# Side-chain swaps in a minibinder against a PemK/MazF toxin

The target was a PemK/MazF family toxin of a type II toxin-antitoxin system from the Patescibacteria group.

Target sequence: MKKDYKEWHSKKSEISEIKKSPFFHEREIWFCYLGSNIGFEQDGGEEFLRPVVVFRKFNNEIFWAIPLTKSKKKLNKKTECYYYSFSFIPEVTSLAILSQIRLVDAKRLSRHIGTMPEESFDELKKKLKALIP

Starting binder: SDEDIPVTRRFVYYMAILLRELRGEADEPMTDDLYAEAVKWLRILKRPGREIAPAVENDPEFSFEGWERALNQ

Here is the predicted structure of the unmutated complex.
Amino acid sequence: MKKDYKEWHSKKSEISEIKKSPFFHEREIWFCYLGSNIGFEQDGGEEFLRPVVVFRKFNNEIFWAIPLTKSKKKLNKKTECYYYSFSFIPEVTSLAILSQIRLVDAKRLSRHIGTMPEESFDELKKKLKALIP
Amino acid sequence: SDEDIPVTRRFVYYMAILLRELRGEADEPMTDDLYAEAVKWLRILKRPGREIAPAVENDPEFSFEGWERALNQ
Repeated sequence: MKKDYKEWHSKKSEISEIKKSPFFHEREIWFCYLGSNIGFEQDGGEEFLRPVVVFRKFNNEIFWAIPLTKSKKKLNKKTECYYYSFSFIPEVTSLAILSQIRLVDAKRLSRHIGTMPEESFDELKKKLKALIP
Repeated sequence: SDEDIPVTRRFVYYMAILLRELRGEADEPMTDDLYAEAVKWLRILKRPGREIAPAVENDPEFSFEGWERALNQ
């Protein structure tokens, strides 16, 4: 716990000093430095990286990110409305975690790893909209 | 009852833009009512994350190594 905060703090300092952000587009899936943040303790291992979908790009610096998981352990009738199931890796089911949508600076983007199919992305939009009463 | 959930002004602003777009109203002006809607929406999203929505921490299949292995198949 205490070691993880020190390592992440150092990594955030490096990220904040990046002068150039990668070019990125909506529907793209990237490894993203999310690490530990306010009220959020996520395990990216020693790399602090998590896959995210670029859900909405505002400019070259700011976008809404939706993190992904492959785990169905938390998926049940109470939680299924917060997940969207899709595939961008053959024979691998990916789950977009709608409730963990986060505003992200593009400097946190590490590596492009895939693109969400257009029809899946449209369904994701509809599902997120349905979470709003 | 859950008015105490903190949100930032920047977070609210960009959420309001997103909310407007999801409603098909991207060309409409930003209004105080829309910002109020954005705050309510953020409270709905954040509340389940604490109690109902799944936590992703300590999930082996969420790990960088697990994703790398899947990508290299």

Every structure and binding outcome described here came from computation, and none from experiment.

## The first two helices

The first design swapped Tyr14 to Met in the binder's first helix and was less likely to bind than the start, by the model. Neither binder could be placed reliably on the target, so contacts offered no explanation. The start remained the reference, the best design so far and the basis for the next.

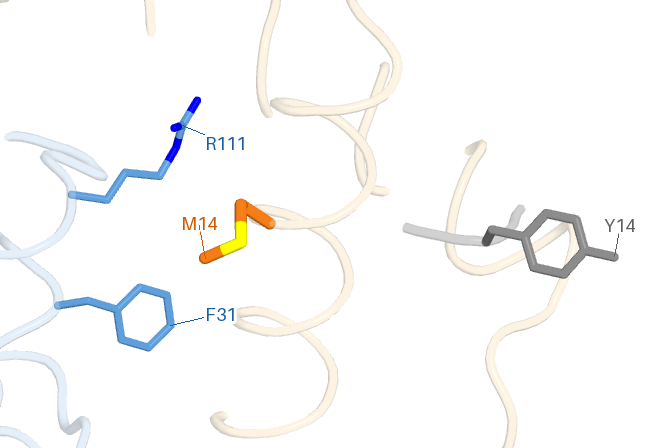
Tyr14 to Met, with the old binder laid onto the new pose, the old side chain gray, the new one orange, and target Phe31 and Arg111 blue. In every panel, a dashed line is a polar contact in that particular model; only those that persist from model to model count as bonds in the text.

Swapping Glu37 to Leu in the second helix brought a large predicted gain, and this design became the reference. The binder now had a well-defined position, with Leu37 against the target's last residue, Pro133. Leucine plausibly suited that nonpolar ring better than a charged glutamate, though the old contacts were unknown.

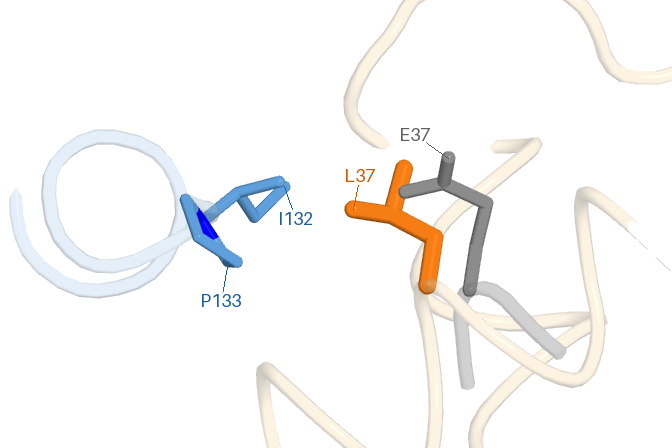
Glu37 to Leu beside target Ile132 and Pro133.

## The connecting loop and third helix

Phe62 to Asp, in the loop before the third helix, was predicted to boost binding and was carried forward. Phenylalanine had only grazed target Arg50 and Ser71. Aspartate formed a salt bridge with that arginine and hydrogen bonds to target Thr69 and the backbone of Lys70. This polar patch apparently favored a small, charged acceptor over an aromatic ring.

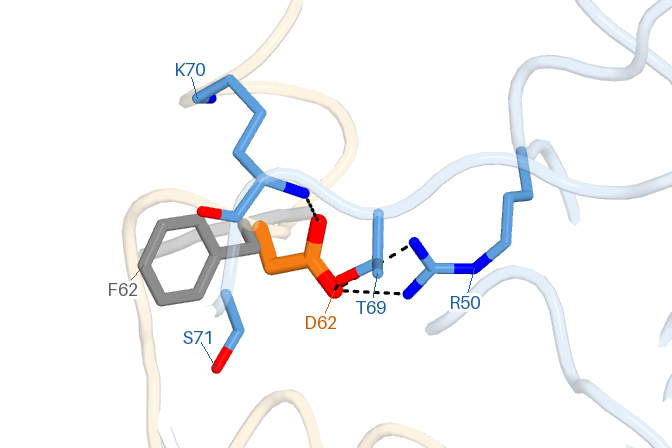
Phe62 to Asp among target Arg50, Thr69, Lys70 and Ser71.

In the third helix, Trp67 to Tyr was expected to hurt. Tryptophan had lain against target Phe31, Pro51, Leu68, Thr69, Lys70, Phe88 and Ile89. Tyrosine lost Leu68 but added hydrogen bonds to target Ser94 and the Thr69 backbone. Filling this largely hydrophobic site seemed to matter more than gaining polar bonds, and Trp67 stayed.

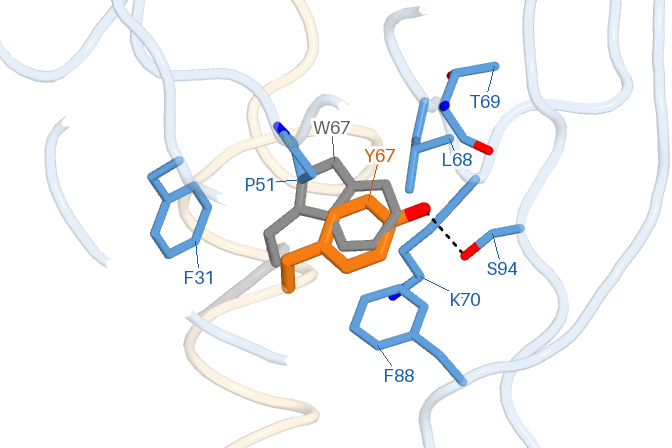
Trp67 to Tyr, with target residues including Phe31, Leu68, Thr69 and Ser94.

## The second helix's far end and the third helix

The next design paired Arg50 to Phe in the binder's second helix with Phe64 to Gln in its third, for a large predicted loss. Where arginine had skimmed target Lys74, Phe50 settled against target Tyr82 and Ser99. Gln64 still met target Phe31 and Leu49, though with a polar amide in place of a ring. This design alone could not assign blame.

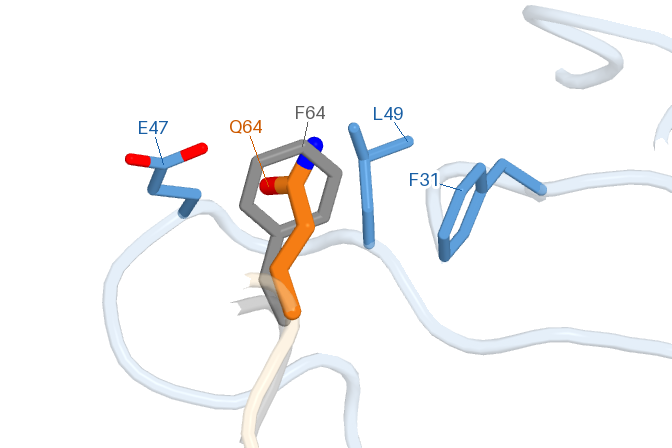
Phe64 to Gln near target Phe31, Glu47 and Leu49.

Arg50 to Leu with Phe64 to Ala was also predicted to diminish binding sharply. Leu50 hardly reached target Tyr82 and Ser99, and Ala64 kept only faint contact with target Phe31 and Leu49. In both paired designs, binder Leu22 lost target Lys125 and Lys129, suggesting a shift that extended to the first helix. Neither pair was kept.

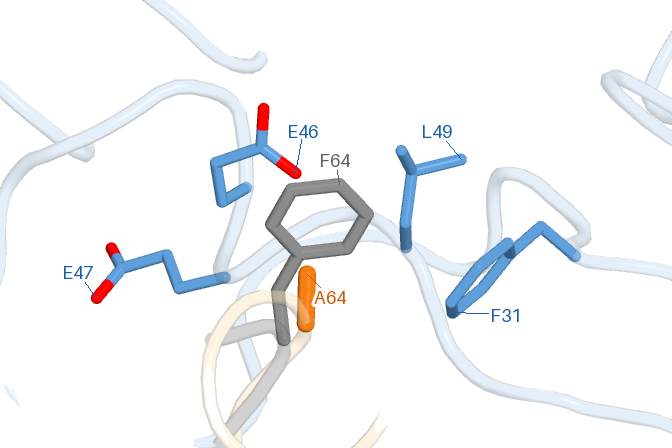
Phe64 to Ala near target Phe31, Glu46, Glu47 and Leu49.

Swapping Arg47 to Phe and Pro48 to Tyr in the second helix gave a predicted loss. Arg47 had brushed target Tyr82, whereas Phe47 found no lasting partner. Pro48 had rested on both Tyr82 and Ser99 of the target, but Tyr48 retained only Tyr82. The added rings thus gained no new partners.

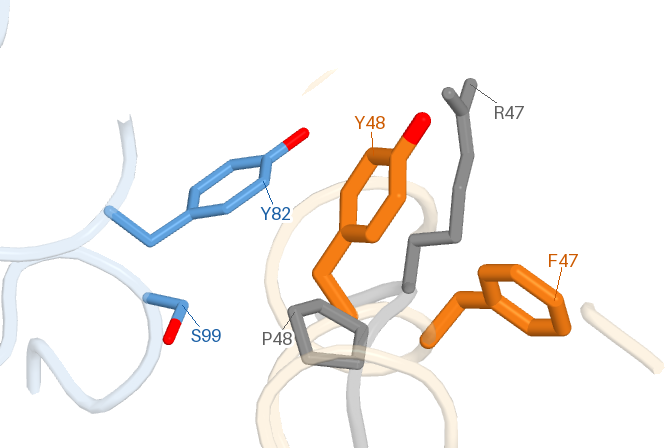
Arg47 to Phe and Pro48 to Tyr beside target Tyr82 and Ser99.

When Pro48 to Tyr came instead with Ala70 to Phe in the third helix, the design was much less likely to bind, by the model. Phe70 pressed against target Lys70, Ile89 and Val92, which alanine had scarcely reached, while Tyr48 again lacked the contact with target Ser99. Tyrosine was a shared suspect, but the contacts did not explain the larger drop.

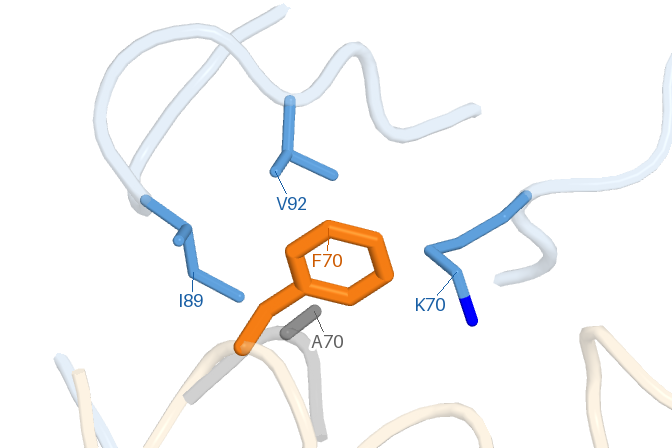
Ala70 to Phe beside target Lys70, Ile89 and Val92.

## Around target Arg56 and the C-terminal helix

Glu21 to Leu in the first helix, together with Glu57 to Asp in the connecting loop, was expected to hurt greatly. The model could no longer position the binder with confidence. Glu21 had formed a salt bridge with target Arg56, whereas Glu57 had no regular partner, so removing that bridge was the likelier, though unproven, cause.

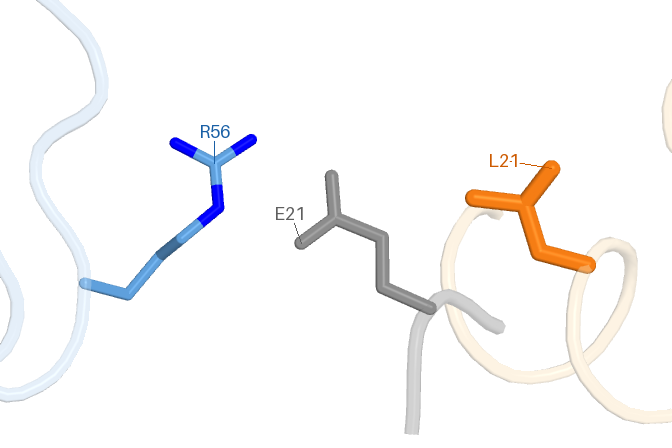
Glu21 to Leu near target Arg56, with the variant laid onto the earlier design's pose.

Combining Leu22 to Phe in the first helix with Glu51 to Asp in the second left predicted binding about level, and the reference stood. Leu22 had touched target Lys125, Leu128 and Lys129. The larger ring gave up Lys125 and reached target Phe55 and Ile132, but binder Leu18 lost target Trp64, perhaps offsetting any benefit. Either acid at position 51 merely skirted target Lys74.

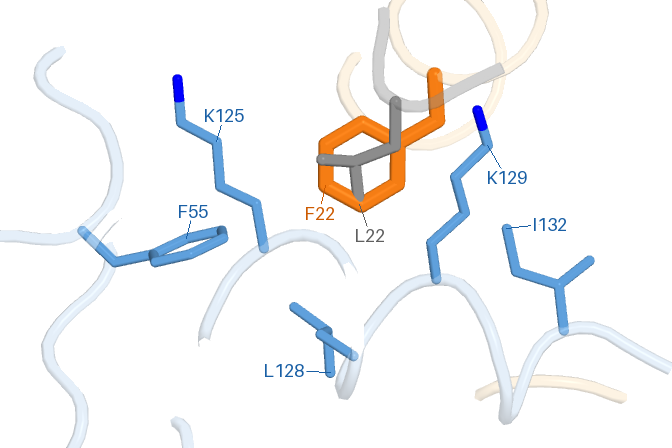
Leu22 to Phe among target Phe55, Lys125, Leu128, Lys129 and Ile132.

On its own, Leu45 to Asn in the second helix produced a large predicted loss. Leucine had nestled against target Leu128 and Leu131, while asparagine met target Ser99 instead. Binder Leu22 and Arg23 also lost contacts near the target's C-terminus. A small polar amide was probably a poor substitute in this hydrophobic region.

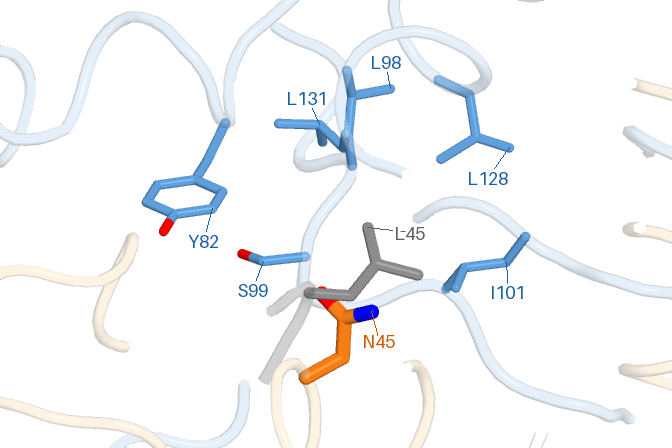
Leu45 to Asn, with target residues including Ser99, Leu128 and Leu131.

## Around target Trp64, Tyr82 and Phe31

Phe11 to Glu in the first helix, paired with Pro48 to Val, was expected to help, and this design became the reference. Phe11 had leaned on target Trp64 and Leu103, which glutamate only grazed. Val48 kept proline's contacts with target Tyr82 and Ser99, and binder Trp41 gained a hydrogen bond to the backbone of target Leu131. Valine may have suited the helix by supplying the backbone NH that proline lacks, without tyrosine's bulk, but neither swap was tested alone.

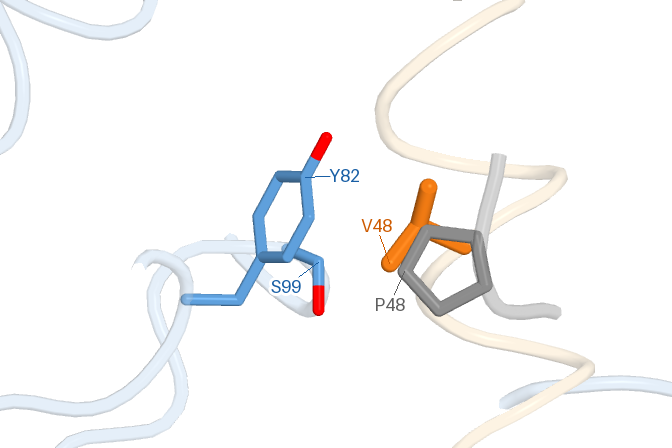
Pro48 to Val beside target Tyr82 and Ser99.

Phe64 to Val by itself made little predicted difference and was not retained. Valine stayed against target Leu49 while losing target Phe31. The full ring therefore seemed dispensable, which cast suspicion on the swaps of binder Arg50 that had accompanied Gln64 and Ala64.

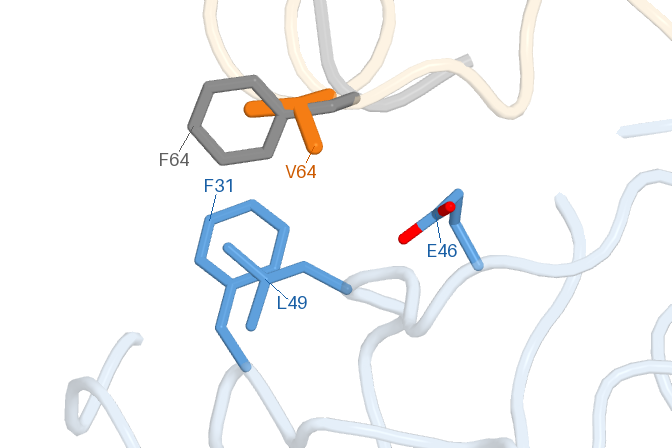
Phe64 to Val near target Phe31, Glu46 and Leu49.

## The target's C-terminal end

Two first-helix swaps, Met15 to Val and Arg23 to Tyr, were predicted to diminish binding substantially. Val15 still touched target Trp64, and Tyr23 kept target Ile132 while adding Lys129, so the contacts did not account for the result. Valine's lower helix propensity or the missing positive charge may have contributed.

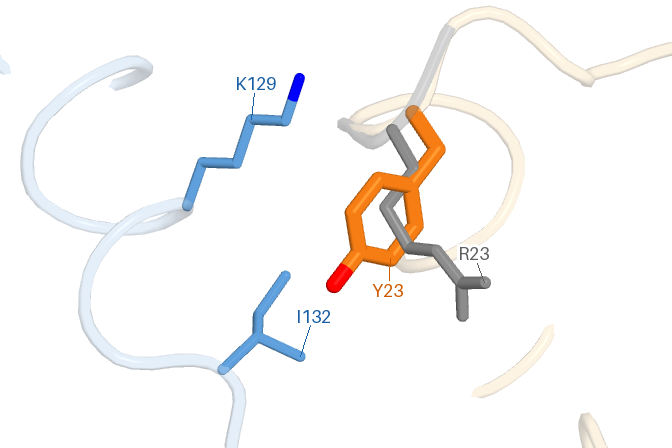
Arg23 to Tyr beside target Lys129 and Ile132.

With Trp41 to Tyr in the second helix, the design was about as likely to bind as the reference, by the model. Both rings covered target Leu128, Leu131, Ile132 and Pro133, and the hydrogen bond to the target's backbone moved from Leu131 to Leu128. Unlike position 67, this site seemed to accept either aromatic donor. Trp41 was kept.

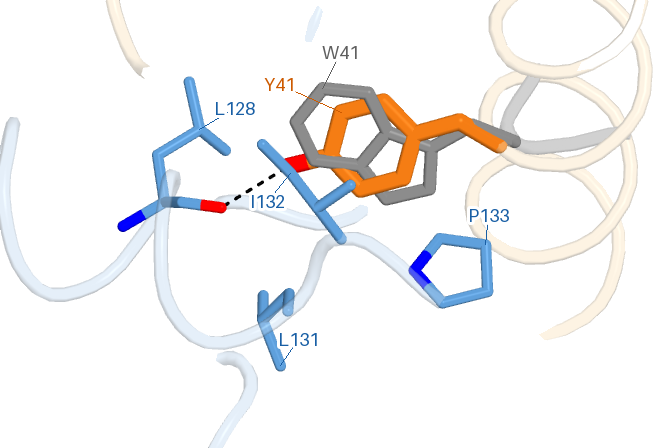
Trp41 to Tyr among target Leu128, Leu131, Ile132 and Pro133.

## The connecting loop and its flanking helices

Pro54 to Asp in the connecting loop was predicted to be roughly neutral and was left out. Neither residue held a consistent target contact, which probably explained why the added charge mattered so little.

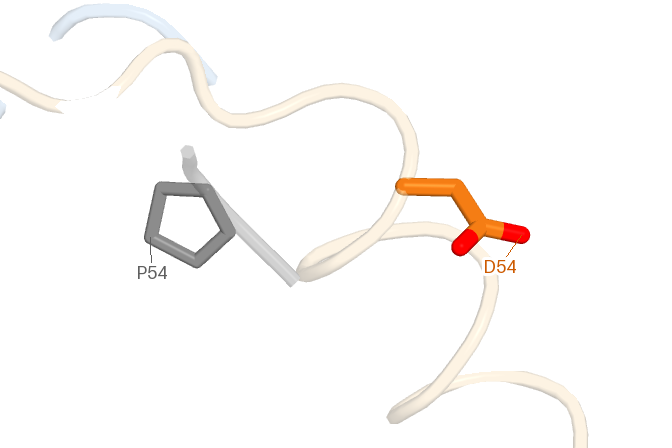
Pro54 to Asp, with the old binder laid onto the new pose and no target residue near enough to draw.

In the third helix, Gly66 to Glu with Glu68 to Asp brought no clear predicted change, so the reference stayed. The backbone of Gly66 had hydrogen-bonded to target Lys70, which Glu66 only brushed. Asp68 preserved the salt bridge to target Arg111, suggesting that either acid could reach it.

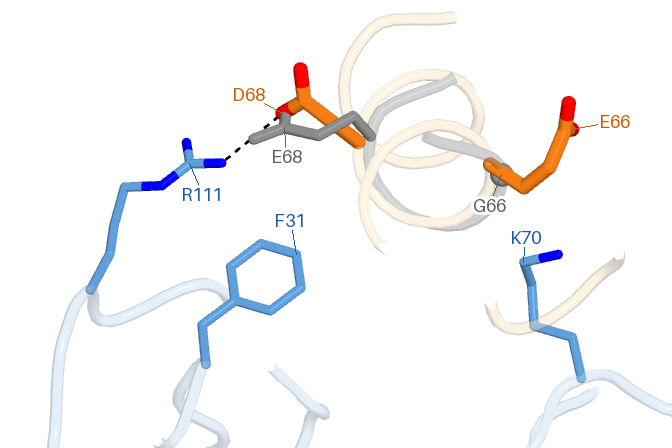
Gly66 to Glu and Glu68 to Asp, with target Phe31, Lys70 and Arg111.

Pairing Arg50 to Ile with Phe64 to Val caused a large predicted loss and left the binder's placement uncertain. Because Val64 alone had been tolerated in the same reference, the result implicated the swap of binder Arg50. That arginine had no persistent target contact, so the interface did not explain its importance. It may have supported the binder's own fold.

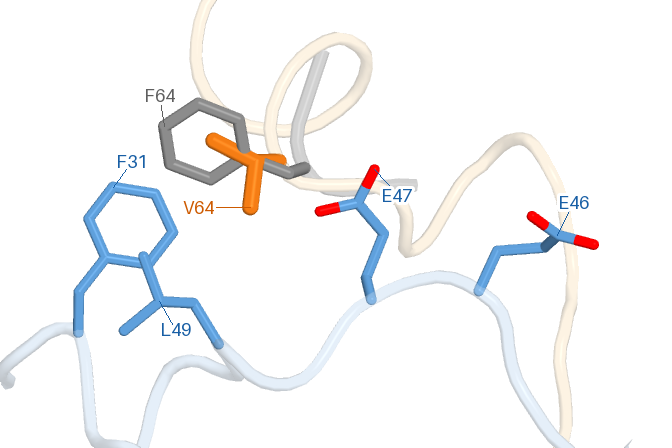
Phe64 to Val near target Phe31, Glu46, Glu47 and Leu49.

## The whole interface

The top-ranked design carried Phe11 to Glu, Glu37 to Leu, Pro48 to Val and Phe62 to Asp, and was far more likely to bind than the start, by the model.

Final binder: SDEDIPVTRREVYYMAILLRELRGEADEPMTDDLYALAVKWLRILKRVGREIAPAVENDPEDSFEGWERALNQ

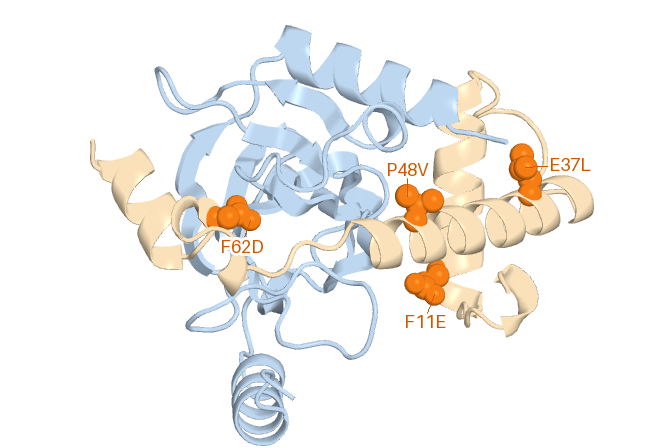
The final complex, with the target pale blue, the binder pale orange and side chains that differ from the start as orange spheres.

For this target, the predictions favored hydrophobic binder residues around its C-terminal end: leucine at 37, tryptophan or tyrosine at 41, and leucine or perhaps phenylalanine at 22. Beside target Tyr82 and Ser99, they favored Leu45 and a compact Val48, the latter tested only with Glu11. Binder Tyr14 lay against target Phe58 and Trp64, while Trp67 filled the site around target Phe31 and Phe88. Acids at binder positions 21, 62 and 68 matched target Arg56, Arg50 and Arg111, respectively.

The predictions tolerated binder Asp54 and Val64 but disfavored Met14, Asn45 and Tyr67. Evidence from paired swaps also argued, less directly, against Tyr48, Leu21, and Val15 with Tyr23. Finally, they favored keeping binder Arg50 despite its scant contact with the target, since every design that replaced it showed a large predicted loss.